# A minibinder for a PASTA domain-containing protein

The chemical problem at this site was to cover a patch of largely nonpolar strand surface while accommodating the acidic, basic and polar side chains around it. The target was a PASTA domain-containing protein from unclassified Acidobacteriota, possibly just one domain of it, and the binder was a helical protein of 79 residues. All structures and binding changes described here were computed, not measured in the lab.

Target sequence: MALTSRVLGVGKAFLLTGAMVATYFLFAAAGMRVALRSQEVSVPDLAGQPVATATATLEVLGLLIRVEPARRIHPSIQAGSVILQEPPPGLTTRQQRTVRVWLSSGHRPNQIPALVGQTERSAQLRVQADSLELLSIAEIRSALYPRSTVLAQEPPPETRSTSVSLLVNRGERTVTYVMPDLIGAGGTEAADILREQAFRVTVVGDHPYPNVPPGIVLRQYPQAGFQISPGEPISLEVSR

Starting binder: DRKELYRRLAELAVENAPGNGEETIDALRFVVMMFRRDGDGDEEDREFVEEIIDRAAPYMSPERQARLEEIREEYRRAA

Modelled complex:
Amino acid sequence: MALTSRVLGVGKAFLLTGAMVATYFLFAAAGMRVALRSQEVSVPDLAGQPVATATATLEVLGLLIRVEPARRIHPSIQAGSVILQEPPPGLTTRQQRTVRVWLSSGHRPNQIPALVGQTERSAQLRVQADSLELLSIAEIRSALYPRSTVLAQEPPPETRSTSVSLLVNRGERTVTYVMPDLIGAGGTEAADILREQAFRVTVVGDHPYPNVPPGIVLRQYPQAGFQISPGEPISLEVSR
Amino acid sequence: DRKELYRRLAELAVENAPGNGEETIDALRFVVMMFRRDGDGDEEDREFVEEIIDRAAPYMSPERQARLEEIREEYRRAA
Repeated sequence: MALTSRVLGVGKAFLLTGAMVATYFLFAAAGMRVALRSQEVSVPDLAGQPVATATATLEVLGLLIRVEPARRIHPSIQAGSVILQEPPPGLTTRQQRTVRVWLSSGHRPNQIPALVGQTERSAQLRVQADSLELLSIAEIRSALYPRSTVLAQEPPPETRSTSVSLLVNRGERTVTYVMPDLIGAGGTEAADILREQAFRVTVVGDHPYPNVPPGIVLRQYPQAGFQISPGEPISLEVSR
Repeated sequence: DRKELYRRLAELAVENAPGNGEETIDALRFVVMMFRRDGDGDEEDREFVEEIIDRAAPYMSPERQARLEEIREEYRRAA
């Protein structure tokens, strides 16, 4: 029993050692075969790409990425996007080689970006991306500028600040009003007030109505409570 | 060129004043402060700021008129 147990143990140890050696040579042979199959690829142009996109592009080509820890301020390339690569784009390298990339740290810290001319939405996204505080949005309504665009910013671009305020164009007002109840009011006074608000008012009818003073609104169009807009016709029928 | 833009924006804000008192105050404060920062600080600039504020005032409640005067005083102090 003891002799048989020792023979089995030595046999198992020998087999284990042999398996380990065989595994080593198998991995060595596999590694050599992979190295011999490496193909040349052209290094793509990664400049301006986010690091995630650059990584995906290199993986498709069988290249590895190494992101260098040094980052540089760049006036036009967003933080986290590639500003420099090695090897340069267009050179040929082998598959499984590493492409070194350097990322932008963005514009100077706490430096206000240029927002004028962008849409309000785009400007707000940019403010958020740069970790800036949006203090206020003031508005103007004009047809002279594109709708929903930033007309001015404070502070100006490249100023050191943690916050920014915007002036945006909302476009011309499409204001609607509620038609007031004018029955029993003075027709001339009501018409004058409505005309001052750019409504087209017609005072019609010259109906004799006993026991009603002249010039009192008897009927109106549109009815009270209806929605109205400047430029729409309004008719007031008055007593004589 | 930039000064002309601010002048134009201030005029647009005043044109919006009827029925938009609060928005007009916000827009005027914005534009006047930019005009202070980027303007020449000469008499022509001061007259324009005074005129714009004076043109906006009739559309404002007494509370908003006080805010307009605050904007005027802020411009004068810095200019």

At the start, helix 1 of the binder laid L9, L12 and A13 against the target's I140, while F30 on helix 2 rested across the target's strands. Each candidate was made from the running best and compared with it.

## The polar rim

The first candidate combined G19E and R37Y, and its predicted binding was on par with that of the running best, the starting design. Binder loop position 19 only grazed the target's R173, whether as glycine or glutamate. On helix 2, R37 had formed a salt bridge with the target's E154, whereas the tyrosine found no lasting partner. That bridge therefore seemed dispensable, unless the two mutations offset each other. Neither was kept.

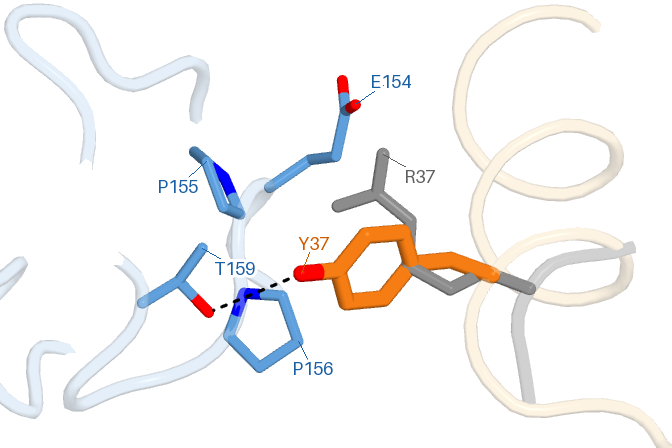
R37Y beside the target's E154, P155, P156 and T159, with the old side chain in gray, the new one in orange and target residues in blue. In every panel, a dashed line is a polar contact in that particular model; the text counts only contacts that most of the models share.

The N20D variant looked like a worse binder than the running best in the prediction. The binder's loop residue N20 had hydrogen-bonded to the target's R173, but the aspartate hardly reached it, although the binder's R37 gained contact with the target's P156. An acid near an arginine might be expected to pair with it, yet here the neutral amide apparently had the better geometry. N20 stayed.

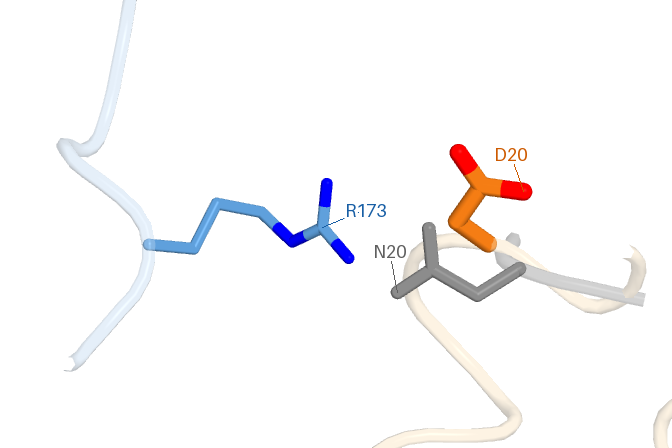
N20D with the target's R173.

## The nonpolar center

Against the running best, the L9F variant won on predicted affinity. On helix 1, the leucine had touched the target's I140, L151 and L167. Phenylalanine kept L151 and L167 and exchanged I140 for Y145. Its broad ring probably bridged the target's leucines and aromatic loop residue better than a smaller aliphatic group could. This candidate became the running best.

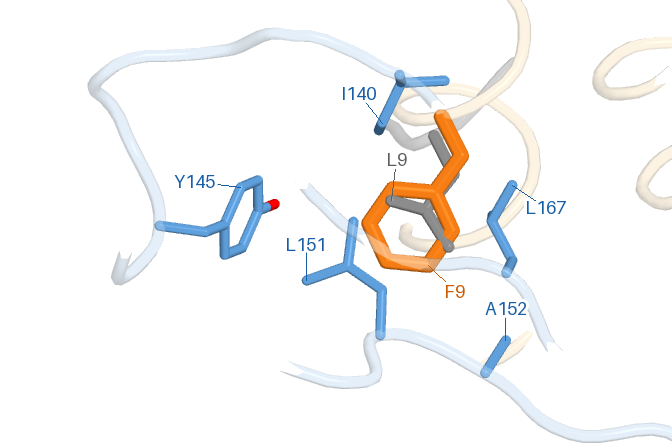
L9F among the target's I140, Y145, L151, A152 and L167.

With F30Y introduced, the computed affinity of the binder for the target fell sharply. In the starting design, F30 had lain over the target's A138, A152 to E154 and S165 to L167. The tyrosine variant could not be placed reliably, so its contacts were unknown. The added hydroxyl may have lacked room or a hydrogen-bond partner on this closely covered surface, and F30 was retained.

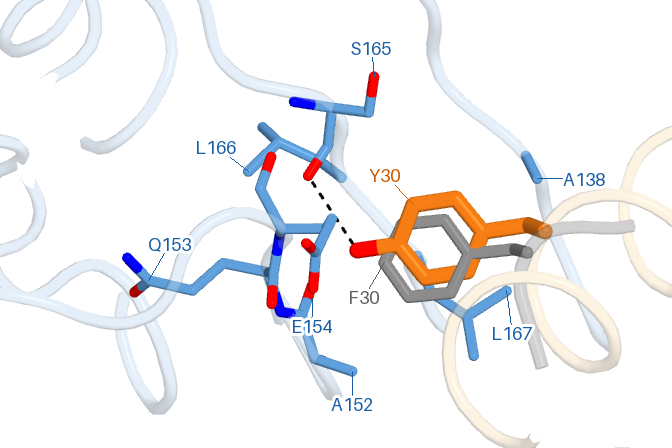
F30Y with the target's A138, A152 to E154 and S165 to L167.

Grafting A27G onto the running best greatly loosened its predicted grip on the target. This helix 2 alanine had only brushed the target's A138, E139, I140 and L167, and the glycine variant gave no trustworthy bound structure. Such light contacts hardly explained the size of the loss. Glycine may have destabilized the helix or left a gap where the methyl group had been. The alanine stayed.

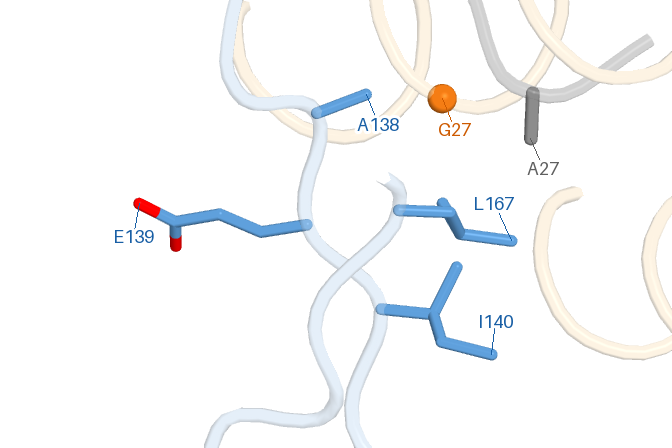
A27G near the target's A138, E139, I140 and L167.

Together, F9I and N20D were predicted to leave the binder far poorer than the running best. Before the mutations, the binder's F9 had contacted the target's Y145, L151 and L167, and N20 had hydrogen-bonded to R173. Afterwards, the binding mode was too uncertain to interpret. A shorter, β-branched isoleucine plausibly could not cover the same surface as the ring, but N20D had already been unfavorable alone, so the blame could not be divided. Both were dropped.

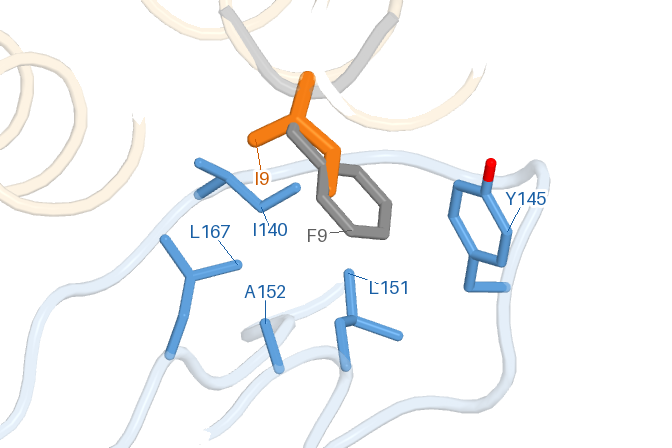
F9I among the target's I140, Y145, L151, A152 and L167.

## The flanking strand and loop residues

For the R37E variant, modelled binding was weaker than that of the running best. The binder's arginine had rested against the target's E154 and P156 and formed a salt bridge with E154. Glutamate instead put a negative charge next to that acid. Since the earlier candidate with a neutral tyrosine here had tied, repulsion seemed a likelier cause than the missing bridge alone. R37 was kept.

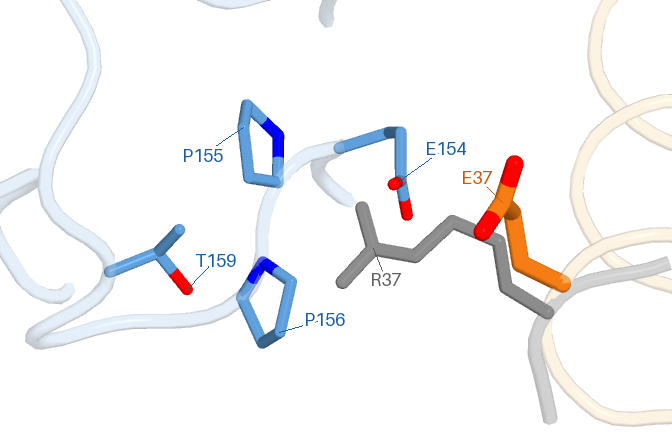
R37E beside the target's E154, P155, P156 and T159.

In the model, the F9M variant looked like a much worse binder than the running best. Methionine still reached the target's L151 and L167 but lost Y145, and a new salt bridge between the binder's E23 and the target's R173 did not compensate. A slim, flexible chain apparently made a poor substitute for the flat ring, so nonpolar character alone was not enough. F9 remained.

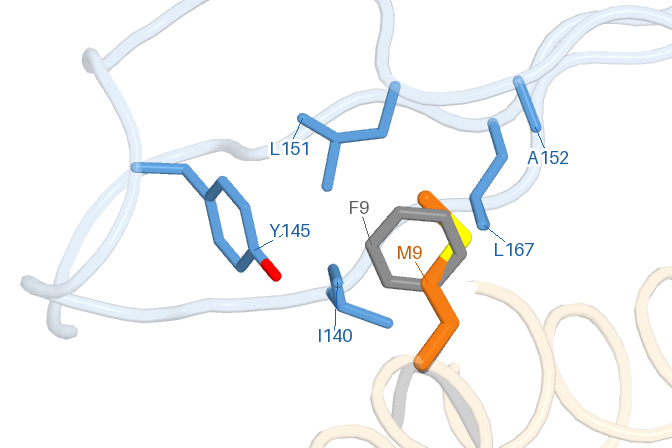
F9M with the target's I140, Y145, L151, A152 and L167.

Against the running best, the candidate carrying R8Y and E23L lost on computed affinity. On helix 1, R8 had scarcely met the target's Y145, while the tyrosine hydrogen-bonded to S142 and leaned on L144. On helix 2, leucine preserved the contact that E23 had made with the target's E139 and removed the pairing of like charges.

Both looked like local gains, but the binder's F9 lost the target's Y145, and N20 lost its hydrogen bond to R173. Those losses may have outweighed the gains, though neither mutation could be singled out as the cause. Neither was carried forward.

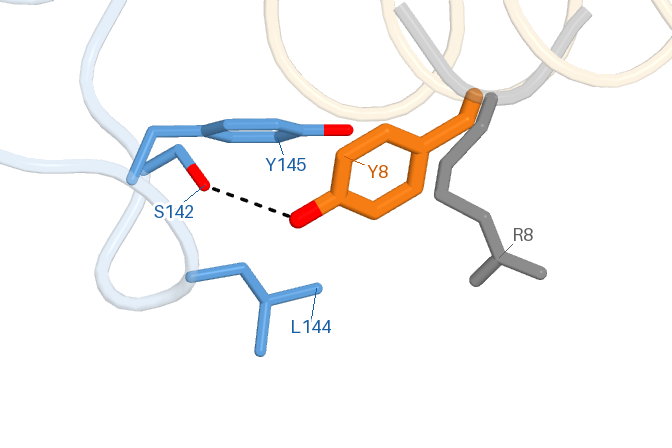
R8Y against the target's S142, L144 and Y145.

## Around the target's E154

With M34A introduced, the predicted affinity rose. The helix 2 methionine had made only glancing contact with the target's Q153 and E154, whereas the smaller alanine sat against E154. The binder's M33 lost its contact with that glutamate, but on helix 1, R2 gained a salt bridge to it and Y6 a hydrogen bond. Removing bulk probably let E154 settle among these polar partners. This candidate became the running best.

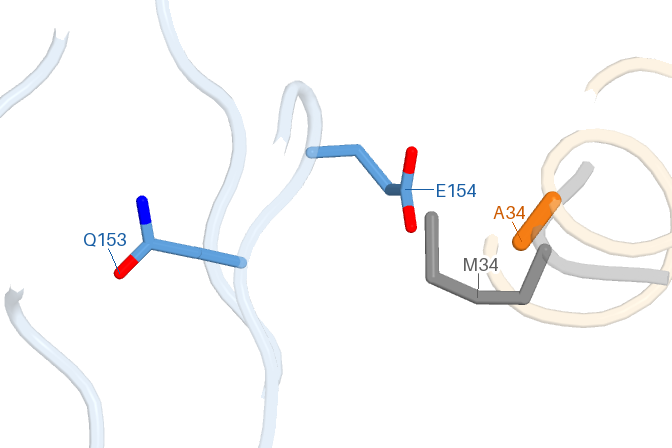
M34A next to the target's Q153 and E154.

Grafting Y6R onto the running best left its modelled grip about the same. The binder's tyrosine had lain against the target's A152 and E154 and hydrogen-bonded to E154. Arginine replaced those interactions with a salt bridge to the same glutamate. The charge pair seemed to be worth roughly as much as the ring's packing and hydrogen bond, and Y6 was retained.

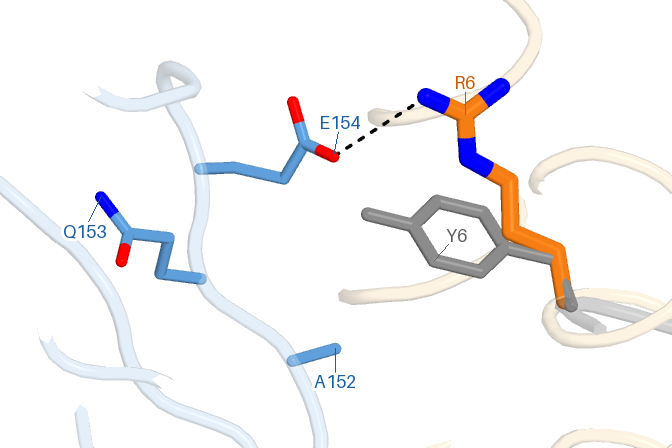
Y6R with the target's A152, Q153 and E154.

## The E139 to R141 edge

Against the running best, E23I with G41D was predicted to leave the binder a better one. The binder's E23 had pressed against the target's E139, acid beside acid. Isoleucine kept that contact without the charge and also reached the target's R141, presumably suiting the nonpolar stems of those side chains. Binder loop position 41 had no persistent target contact before or after.

Elsewhere, the binder's L12 gained contact with the target's Y145, and the binder's D38 no longer sat close to the like-charged E154. Relief of repulsion was a plausible explanation, but neither mutation was tested alone, and the earlier candidate containing E23L had lost. Both mutations entered the running best.

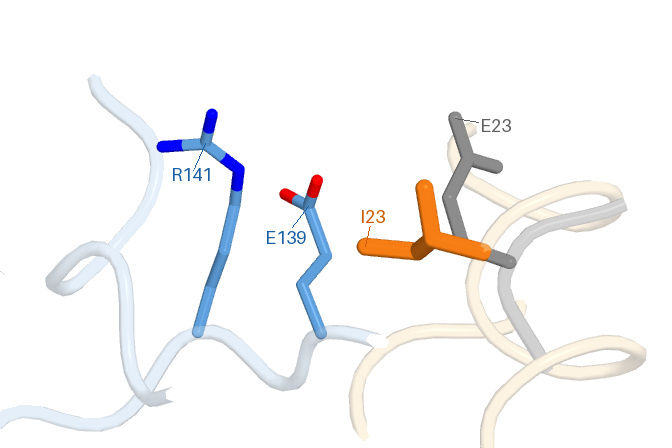
E23I beside the target's E139 and R141.

For the candidate with A13E and G19D, predicted binding was far weaker than that of the running best. The binder's A13, on helix 1, had lightly touched the target's I140, and G19 had just reached R173. No dependable complex emerged for the variant. A glutamate may have been too large and polar beside I140, or aspartate may have disturbed the binder's loop, although G19E had been tolerated in an earlier pair. Both mutations were discarded.

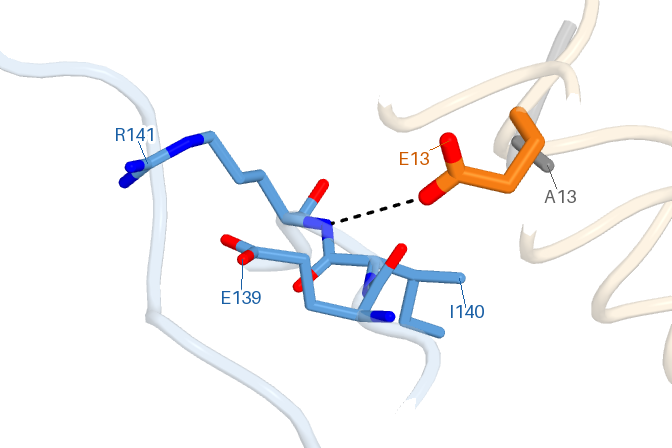
A13E near the target's E139, I140 and R141.

## The binder's outer helices and contact face

The I52V variant looked like neither a better nor a worse binder than the running best in the prediction. Neither side chain at this helix 3 position made sustained contact with the target, so trimming a methyl group probably mattered little to the interface. I52 stayed.

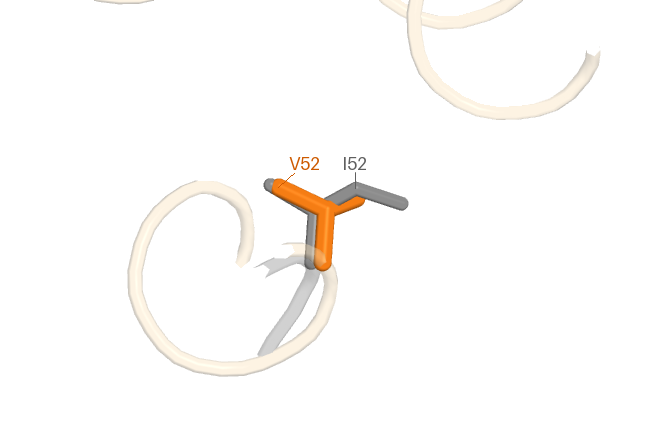
I52V, with no target residue close enough to be drawn.

Against the running best, the F30L variant lost heavily on predicted affinity. The binder's F30 had spanned the target's A152 to E154 and S165 to L167, and with leucine no convincing bound arrangement was found. Taken with F30Y, this suggested a close fit to phenylalanine, with leucine covering too little and tyrosine adding an unwelcome hydroxyl. F30 was kept.

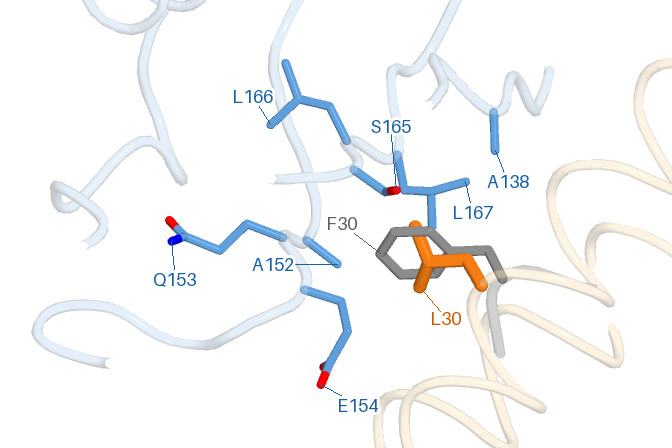
F30L with the target's A138, A152 to E154 and S165 to L167.

With I71V introduced, the computed affinity held steady. This helix 4 position had no stable target contact as either isoleucine or valine. The binder's D26 lost its contact with the target's A138, apparently at little cost. The mutation was not adopted.

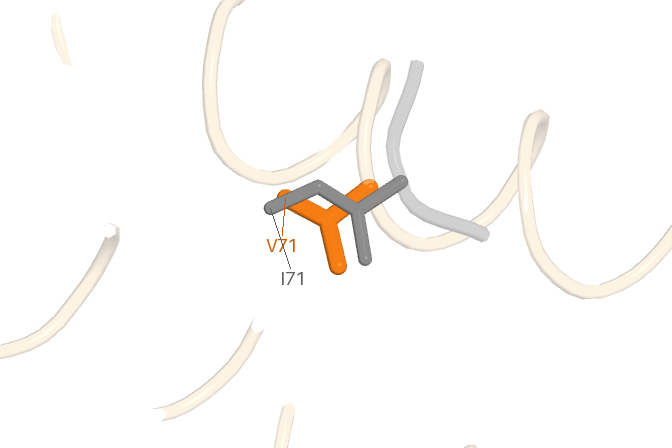
I71V, shown without target residues because none lay near enough.

Grafting A34M onto the running best loosened its predicted grip on the target. The restored methionine touched the target's E154, as alanine had, and the binder's L12 and R37 gained packing against the target's S142 and E154, respectively. However, the binder's R2 lost its salt bridge to E154, while Y6 lost both its contact with the target's A152 and its hydrogen bond to the Q153 backbone. This reversal supported the idea that a small residue at position 34 left room for helix 1 to engage. A34 stayed.

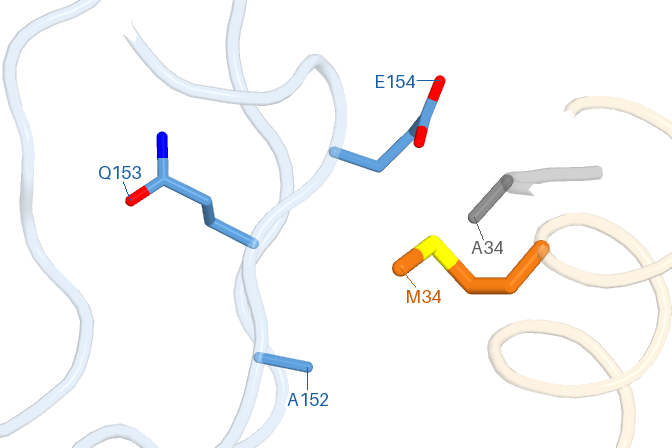
A34M beside the target's A152, Q153 and E154.

## What the target wants from a binder

The best design overall carried L9F, E23I, M34A and G41D. It was predicted to bind far better than the starting design, with a confidently modelled interface.

Final binder: DRKELYRRFAELAVENAPGNGEITIDALRFVVMAFRRDGDDDEEDREFVEEIIDRAAPYMSPERQARLEEIREEYRRAA

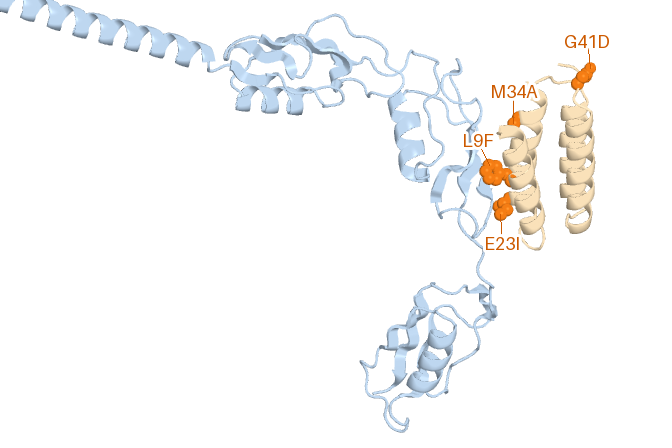
The final complex, with the target in pale blue, the binder in pale orange and side chains that differ from the start as orange spheres.

The predictions favored two phenylalanines at the center of the binder's interface: F9 against the target's Y145, L151, A152 and L167, and F30 across its strands. Nearby, they favored keeping alanine at binder position 27, and probably at 13. The binder's L12 covered the target's I140 and Y145, and N16 hydrogen-bonded to the R141 backbone, though neither was varied.

Around the target's E154, the preferred arrangement was a small residue at binder position 34, with R2, R37 and either tyrosine or arginine at position 6 as partners. At the other edge, the models favored asparagine over aspartate at binder position 20, and isoleucine at 23 when accompanied by D41.

The changes to avoid, according to the predictions, were aliphatic replacements for either phenylalanine, a hydroxyl on the ring at position 30, glycine at 27, methionine's bulk at 34, the paired acids at 13 and 19, and an acid at 37 facing the target's E154.